The starting design is a 120-residue nanobody that sits with all three CDR loops against a BPSL0067 family protein from Oxalobacteraceae. The structures are modelled, so every effect on binding is a prediction.

Target sequence: MPHVYKEARQLAGHELVGSGDCVELIKAFAPGLKGVTTLAWRPGEHVVDVAHSLPVGTAIATFEDGQYPQHRTGQHAALFISSAGSGIWVMDQWKNDPKKPVVSLRHIRRQGKHLDGKWRDPSNNAEAFSVIE

Starting nanobody: QVQLVESGGGLVQPGGSLRLSCAASGFTLSDYVVSWVRQAPGEGFEWVSSILPDGYVLDGDSAKGRFTTSRDDAKNTLYLQMSNLQPEDTGVYYCATSTEWTGIGGMDSWGQGTQVTVSS

Backbone model:
């Protein structure tokens, strides 16, 4: 079941939630994900395939092998806003980024895959995102 | 070549109206967050409003109730309809685009600006 925060556009400029980690924004605002460990997140539809019909505020994340990764870097979660250009616009936050001191909109372009079939730079690659279910 | 060109500024009496335009060339405005920002003489920049790629408009305090922001995708042009102008609205008005928008900051490309002067 997708999780949609209908007021996602209004979050631009909001103070960082919790420690500023990307998942804390999702857990604070996406209905049904509050108090849910990221280990319980499951990938739904691939965002770029359904972006034209995806509701504003749908919680999305990068998944590897059906799970939200627990790497040092390279995973991300956000609220979907729109598709435009060669990518998607999201509302997200990012801990320890001086260019992103608040919750803010950003454009994430498509970057494709490496030769081994893994997504290039998943946190900054529109093609790496799936709906959180 | 990427370009933003503002126009429509001028001298107006208090209570008057102006419509500013920002014509974009070399790129598609609806791919970006596009903003109106103004600067009064001797002051810093003040965010006026923004339009998101999907057409949703966010207004700053100075715009609420008096200014309307819109985008004509066919003409690739952003508009600011200003009404009930007061002397404190005097300044240079810029349009700017962002790929990372934080509210008041994060503008990547700017036009040259158009002067609005409100005086009796």
């Amino acid at each position: 079941m997708p999780h949609v925060y209908k007021e996602a556009r209004q979050l631009a400029g909001h103070e960082l939630v919790g420690s500023g980690d990307c998942v804390e924004l999702i857990k604070a605002f996406a209905p049904g994900l509050k108090g849910v460990t990221t280990l319980a997140w499951r990938p739904g539809e691939h965002v770029v395939d359904v972006a034209h019909s995806l509701p504003v505020g749908t919680a999305i994340a990068t998944f590897e092998d059906g799970q939200y990764p627990q790497h040092r870097t390279g995973q991300h979660a956000a609220l979907f806003i729109s598709s435009a250009g060669s990518g998607i616009w999201v509302m997200d936050q990012w801990k320890n980024d001086p260019k992103k001191p608040v919750v803010s909109l950003r454009h994430i372009r498509r970057q494709g895959k490496h030769l081994d079939g893994k997504w290039r730079d998943p946190s900054n690659n529109a093609e790496a995102f799936s709906v959180i279910e | 070549q990427v370009q933003l060109v503002e126009s429509g500024g001028g001298l107006v009496q208090p209570g008057g109206s102006l419509r500013l335009s920002c014509a974009a060339s070399g790129f598609t405005l609806s791919d970006y967050v596009v903003s109106w920002v103004r600067q009064a003489p001797g002051e810093g920049f003040e965010w006026v409003s923004s339009i998101l790629p999907d057409g949703y408009v966010l207004d700053g305090d100075s715009a609420k109730g008096r200014f309307t922001t819109s985008r004509d995708d066919a003409k690739n042009t952003l508009y600011l309809q200003m009404s009930n102008l007061q002397p404190e609205d005097t300044g240079v008005y810029y349009c700017a685009t962002s790929t990372e928008w934080t509210g008041i900051g994060g503008m990547d490309s700017w036009g040259q600006g158009t002067q609005v002067t409100v005086s009796s």

Numbering is sequential along each chain. In CDR1, D31 hydrogen-bonds to target G85 and W89, and V33 rests against W89. In CDR2, L52, D54 and Y56 gather around target R9, in a helix. In CDR3, T99 and W101 pair their backbones with a target strand at H107 and L105. Each design below derives from the parent sequence, meaning the best so far.

## Design 1

E100→D with G106→S scores below the parent sequence. Binder E100 forms a salt bridge with target K100 and lies against R106, while binder G106 has no stable partner. The shorter aspartate may reach the lysine less easily, but the mutant cannot be placed reliably.

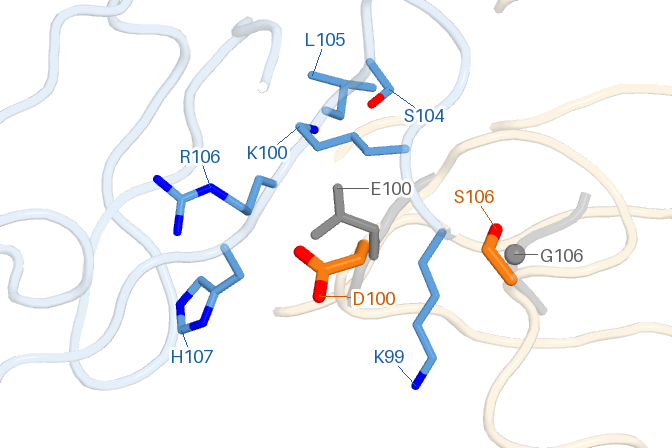
E100→D and G106→S with target K99, K100 and R106; old side chains are gray, new ones orange and target residues blue. Only one of the repeated predictions is pictured each time, with dashes for its possible hydrogen bonds; the text follows the consensus of the predictions, so the two can differ.

## Design 2

With D31→P and D54→E, predicted affinity is far lower, and the binding mode is uncertain. Proline may distort the CDR1 backbone that bonds to target W89, while the longer glutamate may misalign the salt bridge to target R9.

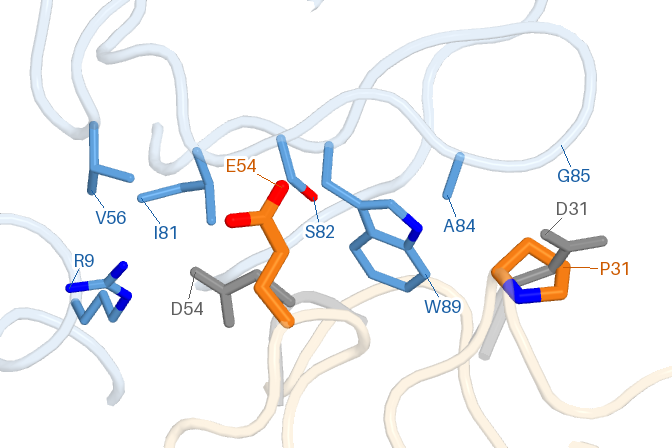
D31→P and D54→E, overlaid on the earlier pose, with target R9, G85 and W89.

## Design 3

L52→M, T99→N and E100→Y together score level with the parent sequence and are not retained. Methionine preserves the contacts with target R9 and L105, and asparagine the backbone bond to H107. Tyrosine gives up the salt bridge but lies along target K99, K100 and R106, suggesting that packing can substitute for charge here.

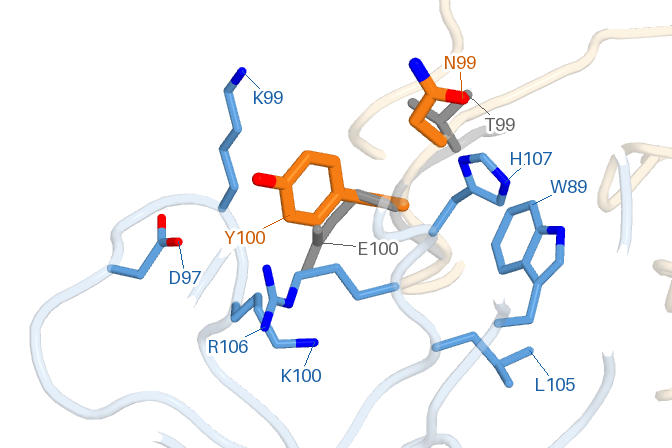
E100→Y and T99→N with target K99, K100, R106 and H107.

## Design 4

Y32→F plus Y56→S underperforms badly in silico, leaving no dependable pose. Binder Y32 only grazes target W89, whereas Y56 leans on target R9 and hydrogen-bonds to Q10. Losing that ring is the likelier cause, since serine covers little of an arginine.

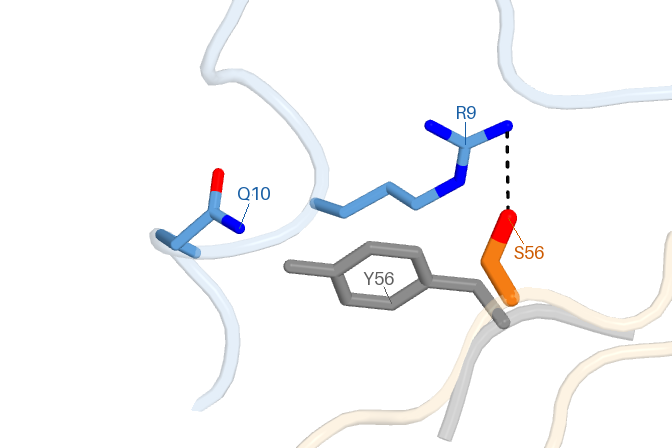
Y56→S with target R9 and Q10.

## Design 5

The combination of S30→G, L52→Y and L58→Y is expected to hurt greatly. Binder S30 and L58 are peripheral, but L52 sits against target R9 and L105, where tyrosine may be too bulky. Without a trustworthy model, the cause remains open.

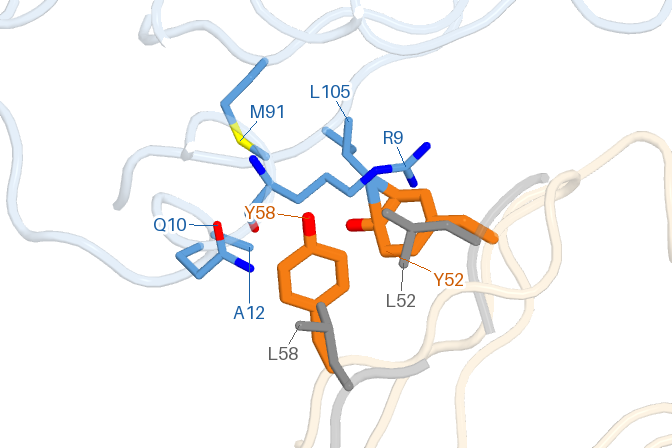
L58→Y and L52→Y with target R9, A12 and L105.

## Design 6

Predicted affinity is higher with E100→L and T102→S, and both enter the parent sequence. Leucine trades the salt bridge for packing against target K99, K100 and R106, whose long aliphatic stems plausibly suit a nonpolar neighbour. Serine gives up threonine's contacts with target V102 and S104 and gains a backbone hydrogen bond to G13. Either mutation could supply the gain.

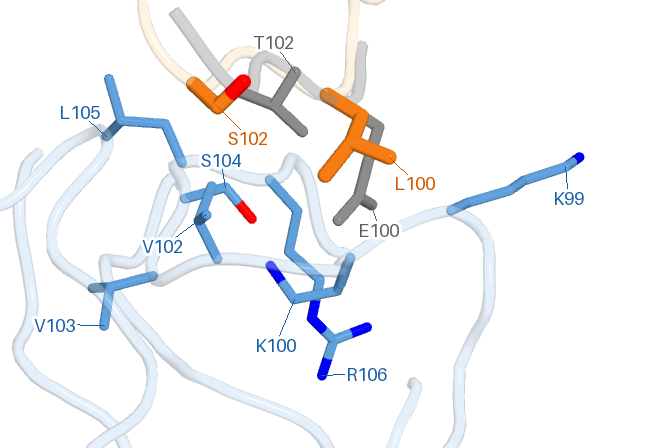
E100→L and T102→S with target K99, K100, S104 and R106.

## Design 7

D54→E with Y56→R is far inferior by the score, and its placement is unresolved. Both original residues engage target R9, so the pair may disturb the salt bridge while setting a repelling positive charge beside it.

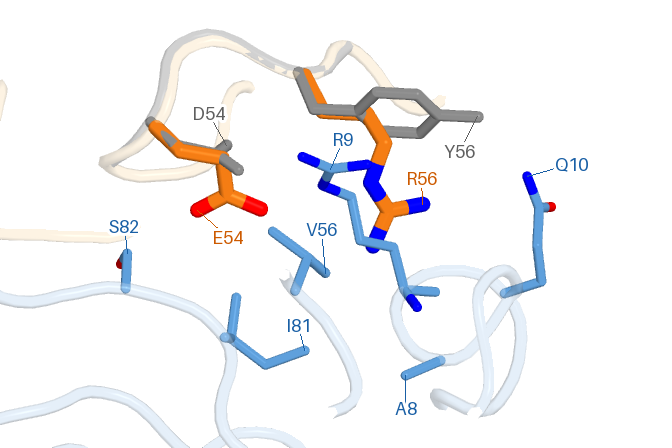
Y56→R and D54→E, overlaid on the earlier pose, with target R9 and Q10.

## Design 8

Y32→H and Y56→F leave predicted affinity about unchanged, and the parent sequence stands. Histidine, like tyrosine, merely brushes target W89. Phenylalanine loses the hydrogen bond to target Q10 but still covers R9, implying that the ring matters more than its hydroxyl.

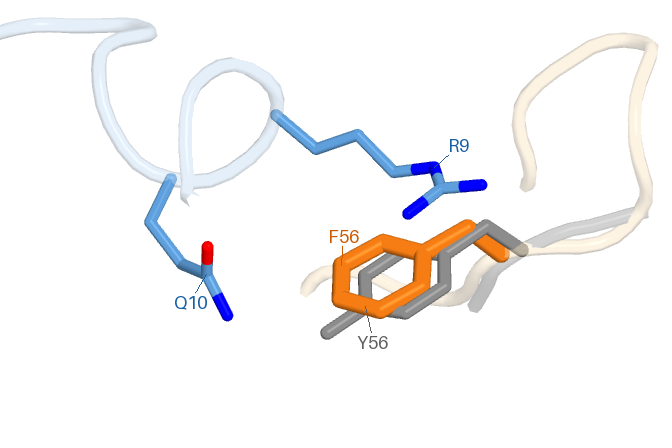
Y56→F with target R9 and Q10.

## Design 9

Pairing S30→G with Y56→V scores far below the parent sequence and yields no reliable complex. Valine probably cannot match a ring's flat contact with target R9, although glycine might also loosen CDR1.

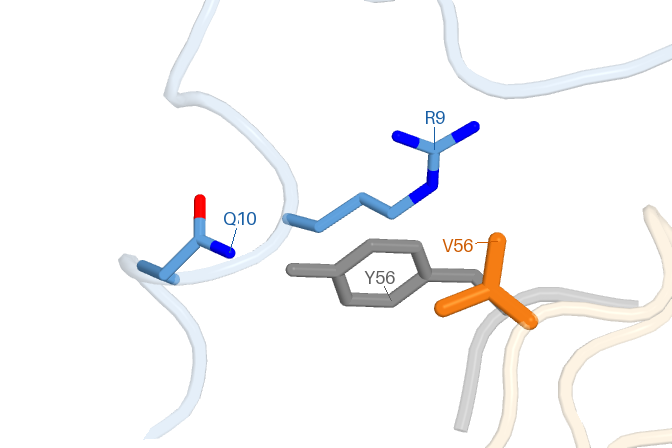
Y56→V with target R9 and Q10.

## Design 10

V33→I, L100→V and S102→V lower predicted affinity sharply. The original residues meet target W89, the basic K99/K100/R106 patch and G13, respectively. Isoleucine may crowd W89, or valine may fall short of the patch, but the new contacts cannot be established.

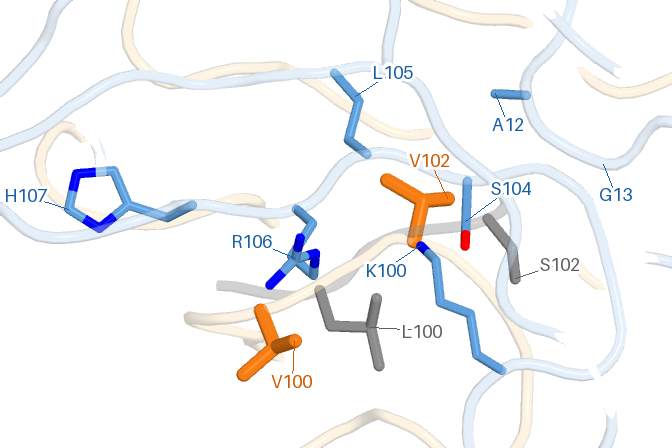
L100→V and S102→V with target G13, K100 and R106.

## Design 11

The design carrying D31→M and L100→Y underperforms by a wide margin in silico. Methionine still touches target G85, but the hydrogen bonds to G85 and W89 disappear. Tyrosine keeps leucine's partners and is tolerated in design 3, which points toward the loss of binder D31, though removing leucine may contribute.

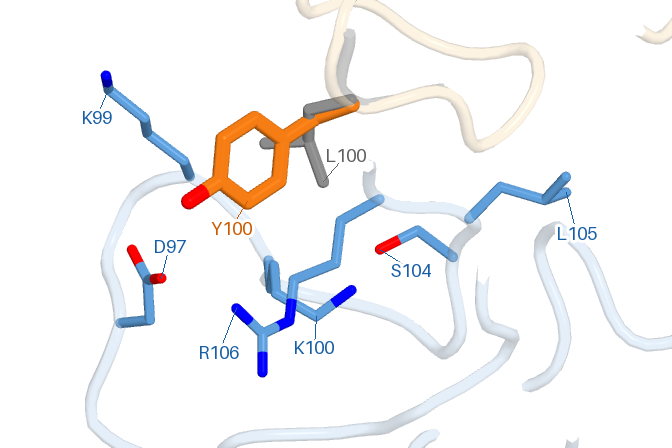
L100→Y with target K99, K100 and R106.

## Design 12

S30→Y, D31→I and Y56→Q are expected to hurt severely, and no clear pose emerges. Isoleucine cannot reproduce aspartate's hydrogen bond to the target G85 backbone, and glutamine offers target R9 no ring. Both losses may matter.

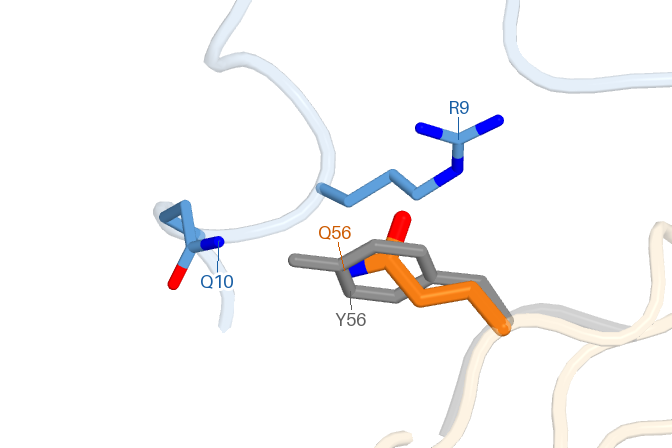
Y56→Q, overlaid on the earlier pose, with target R9 and Q10.

## Design 13

V34→A with G105→L outperforms the parent sequence in silico and replaces it. Where glycine has no lasting contact, leucine reaches target P101, a natural nonpolar partner. Binder S102 also gains a hydrogen bond to the target K99 backbone. Binder position 34 has no stable contact before or after, so any contribution is presumably indirect.

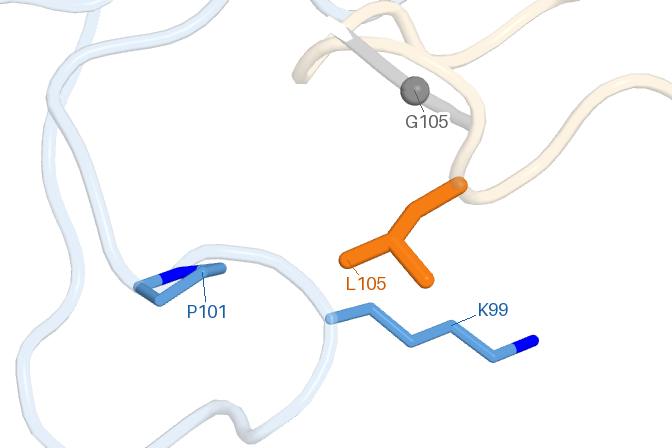
G105→L with target K99 and P101.

## Design 14

Together, V33→A, L58→Y and S98→W are superior by the score, and all are carried forward. Tyrosine turns leucine's glancing contacts with target R9, A12 and L105 into close packing and hydrogen-bonds to the R9 backbone. Tryptophan spans target W89 and L105, where serine only skims W89. Alanine still meets W89 and may make room for the new indole.

The neighbours adjust: binder L52 leaves target R9, and binder W101 exchanges target A12 and L105 for S104. Y58 also occurs in design 5, so its value may depend on the accompanying mutations.

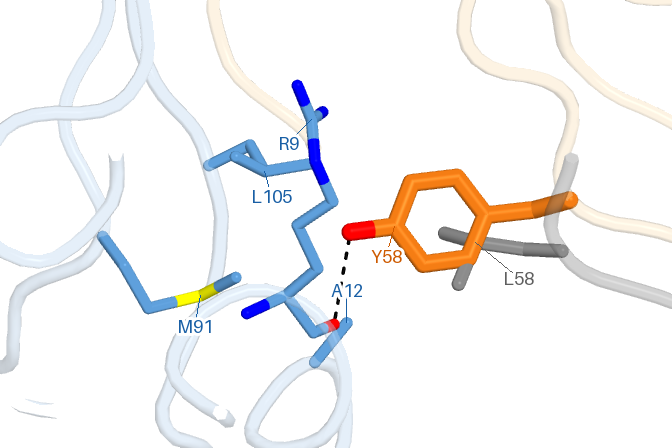
L58→Y with target R9, A12 and L105.

## Design 15

After S30→N and D54→Y, predicted affinity is much lower and the docking is ambiguous. Binder S30 scarcely reaches target A84, whereas D54 pairs with target R9 and contacts S82. Replacing that charge with a bulky neutral ring is the more plausible cause.

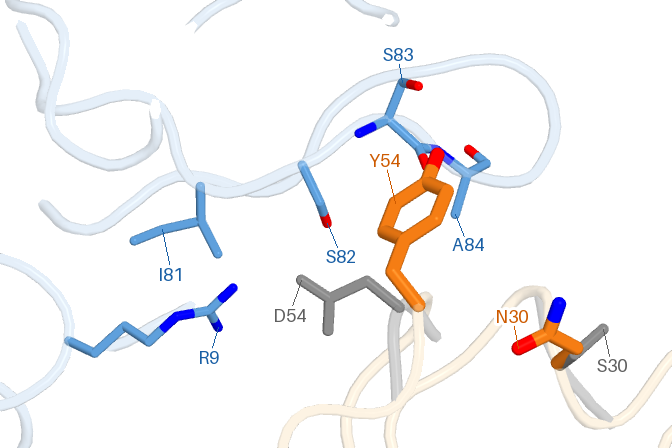
D54→Y and S30→N, overlaid on the earlier pose, with target R9, S82 and A84.

## Design 16

Y56→D, Y58→F and W101→R score far below the parent sequence, with no settled orientation. They remove a ring from target R9 and the hydroxyl likely to bond its backbone, and introduce a positive charge near target R106. These possible costs cannot be separated.

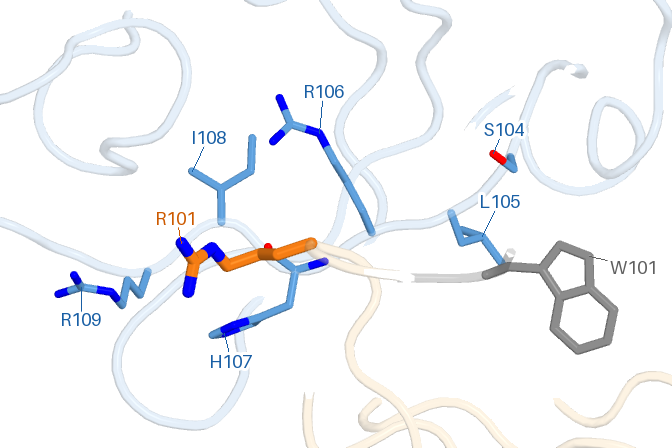
W101→R, overlaid on the earlier pose, with target S104, L105 and R106.

## The resulting interface

Design 14 is the best overall, scoring far above the start with a confidently modelled interface. It carries V33→A, V34→A, L58→Y, S98→W, E100→L, T102→S and G105→L.

Final nanobody: QVQLVESGGGLVQPGGSLRLSCAASGFTLSDYAASWVRQAPGEGFEWVSSILPDGYVYDGDSAKGRFTTSRDDAKNTLYLQMSNLQPEDTGVYYCATWTLWSGILGMDSWGQGTQVTVSS

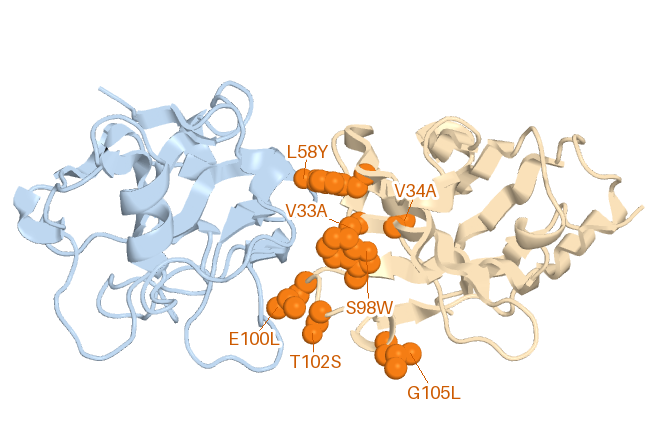
The final complex, with the target pale blue, the binder pale orange and side chains that differ from the start as orange spheres.

Because mutations always come in groups, preferences at single positions are inferred. The predictions favor aspartate at binder position 31 for the target G85 backbone, and aspartate at 54 with an aromatic ring at 56 for target R9. They also favor covering target W89 and L105 with large aromatics, binder W98 and Y58, alongside a small A33 and the retained L52 and P53.

In CDR3, the favored design keeps the backbone pairing of binder positions 99 and 101 with the target strand, uses serine at 102, and places leucines at 100 and 105 against the basic patch and target P101. A salt bridge to target K100 appears dispensable. The changes to avoid are replacing binder D31 or D54, even with glutamate at 54, and removing the ring at 56: every design that does so has far lower predicted affinity.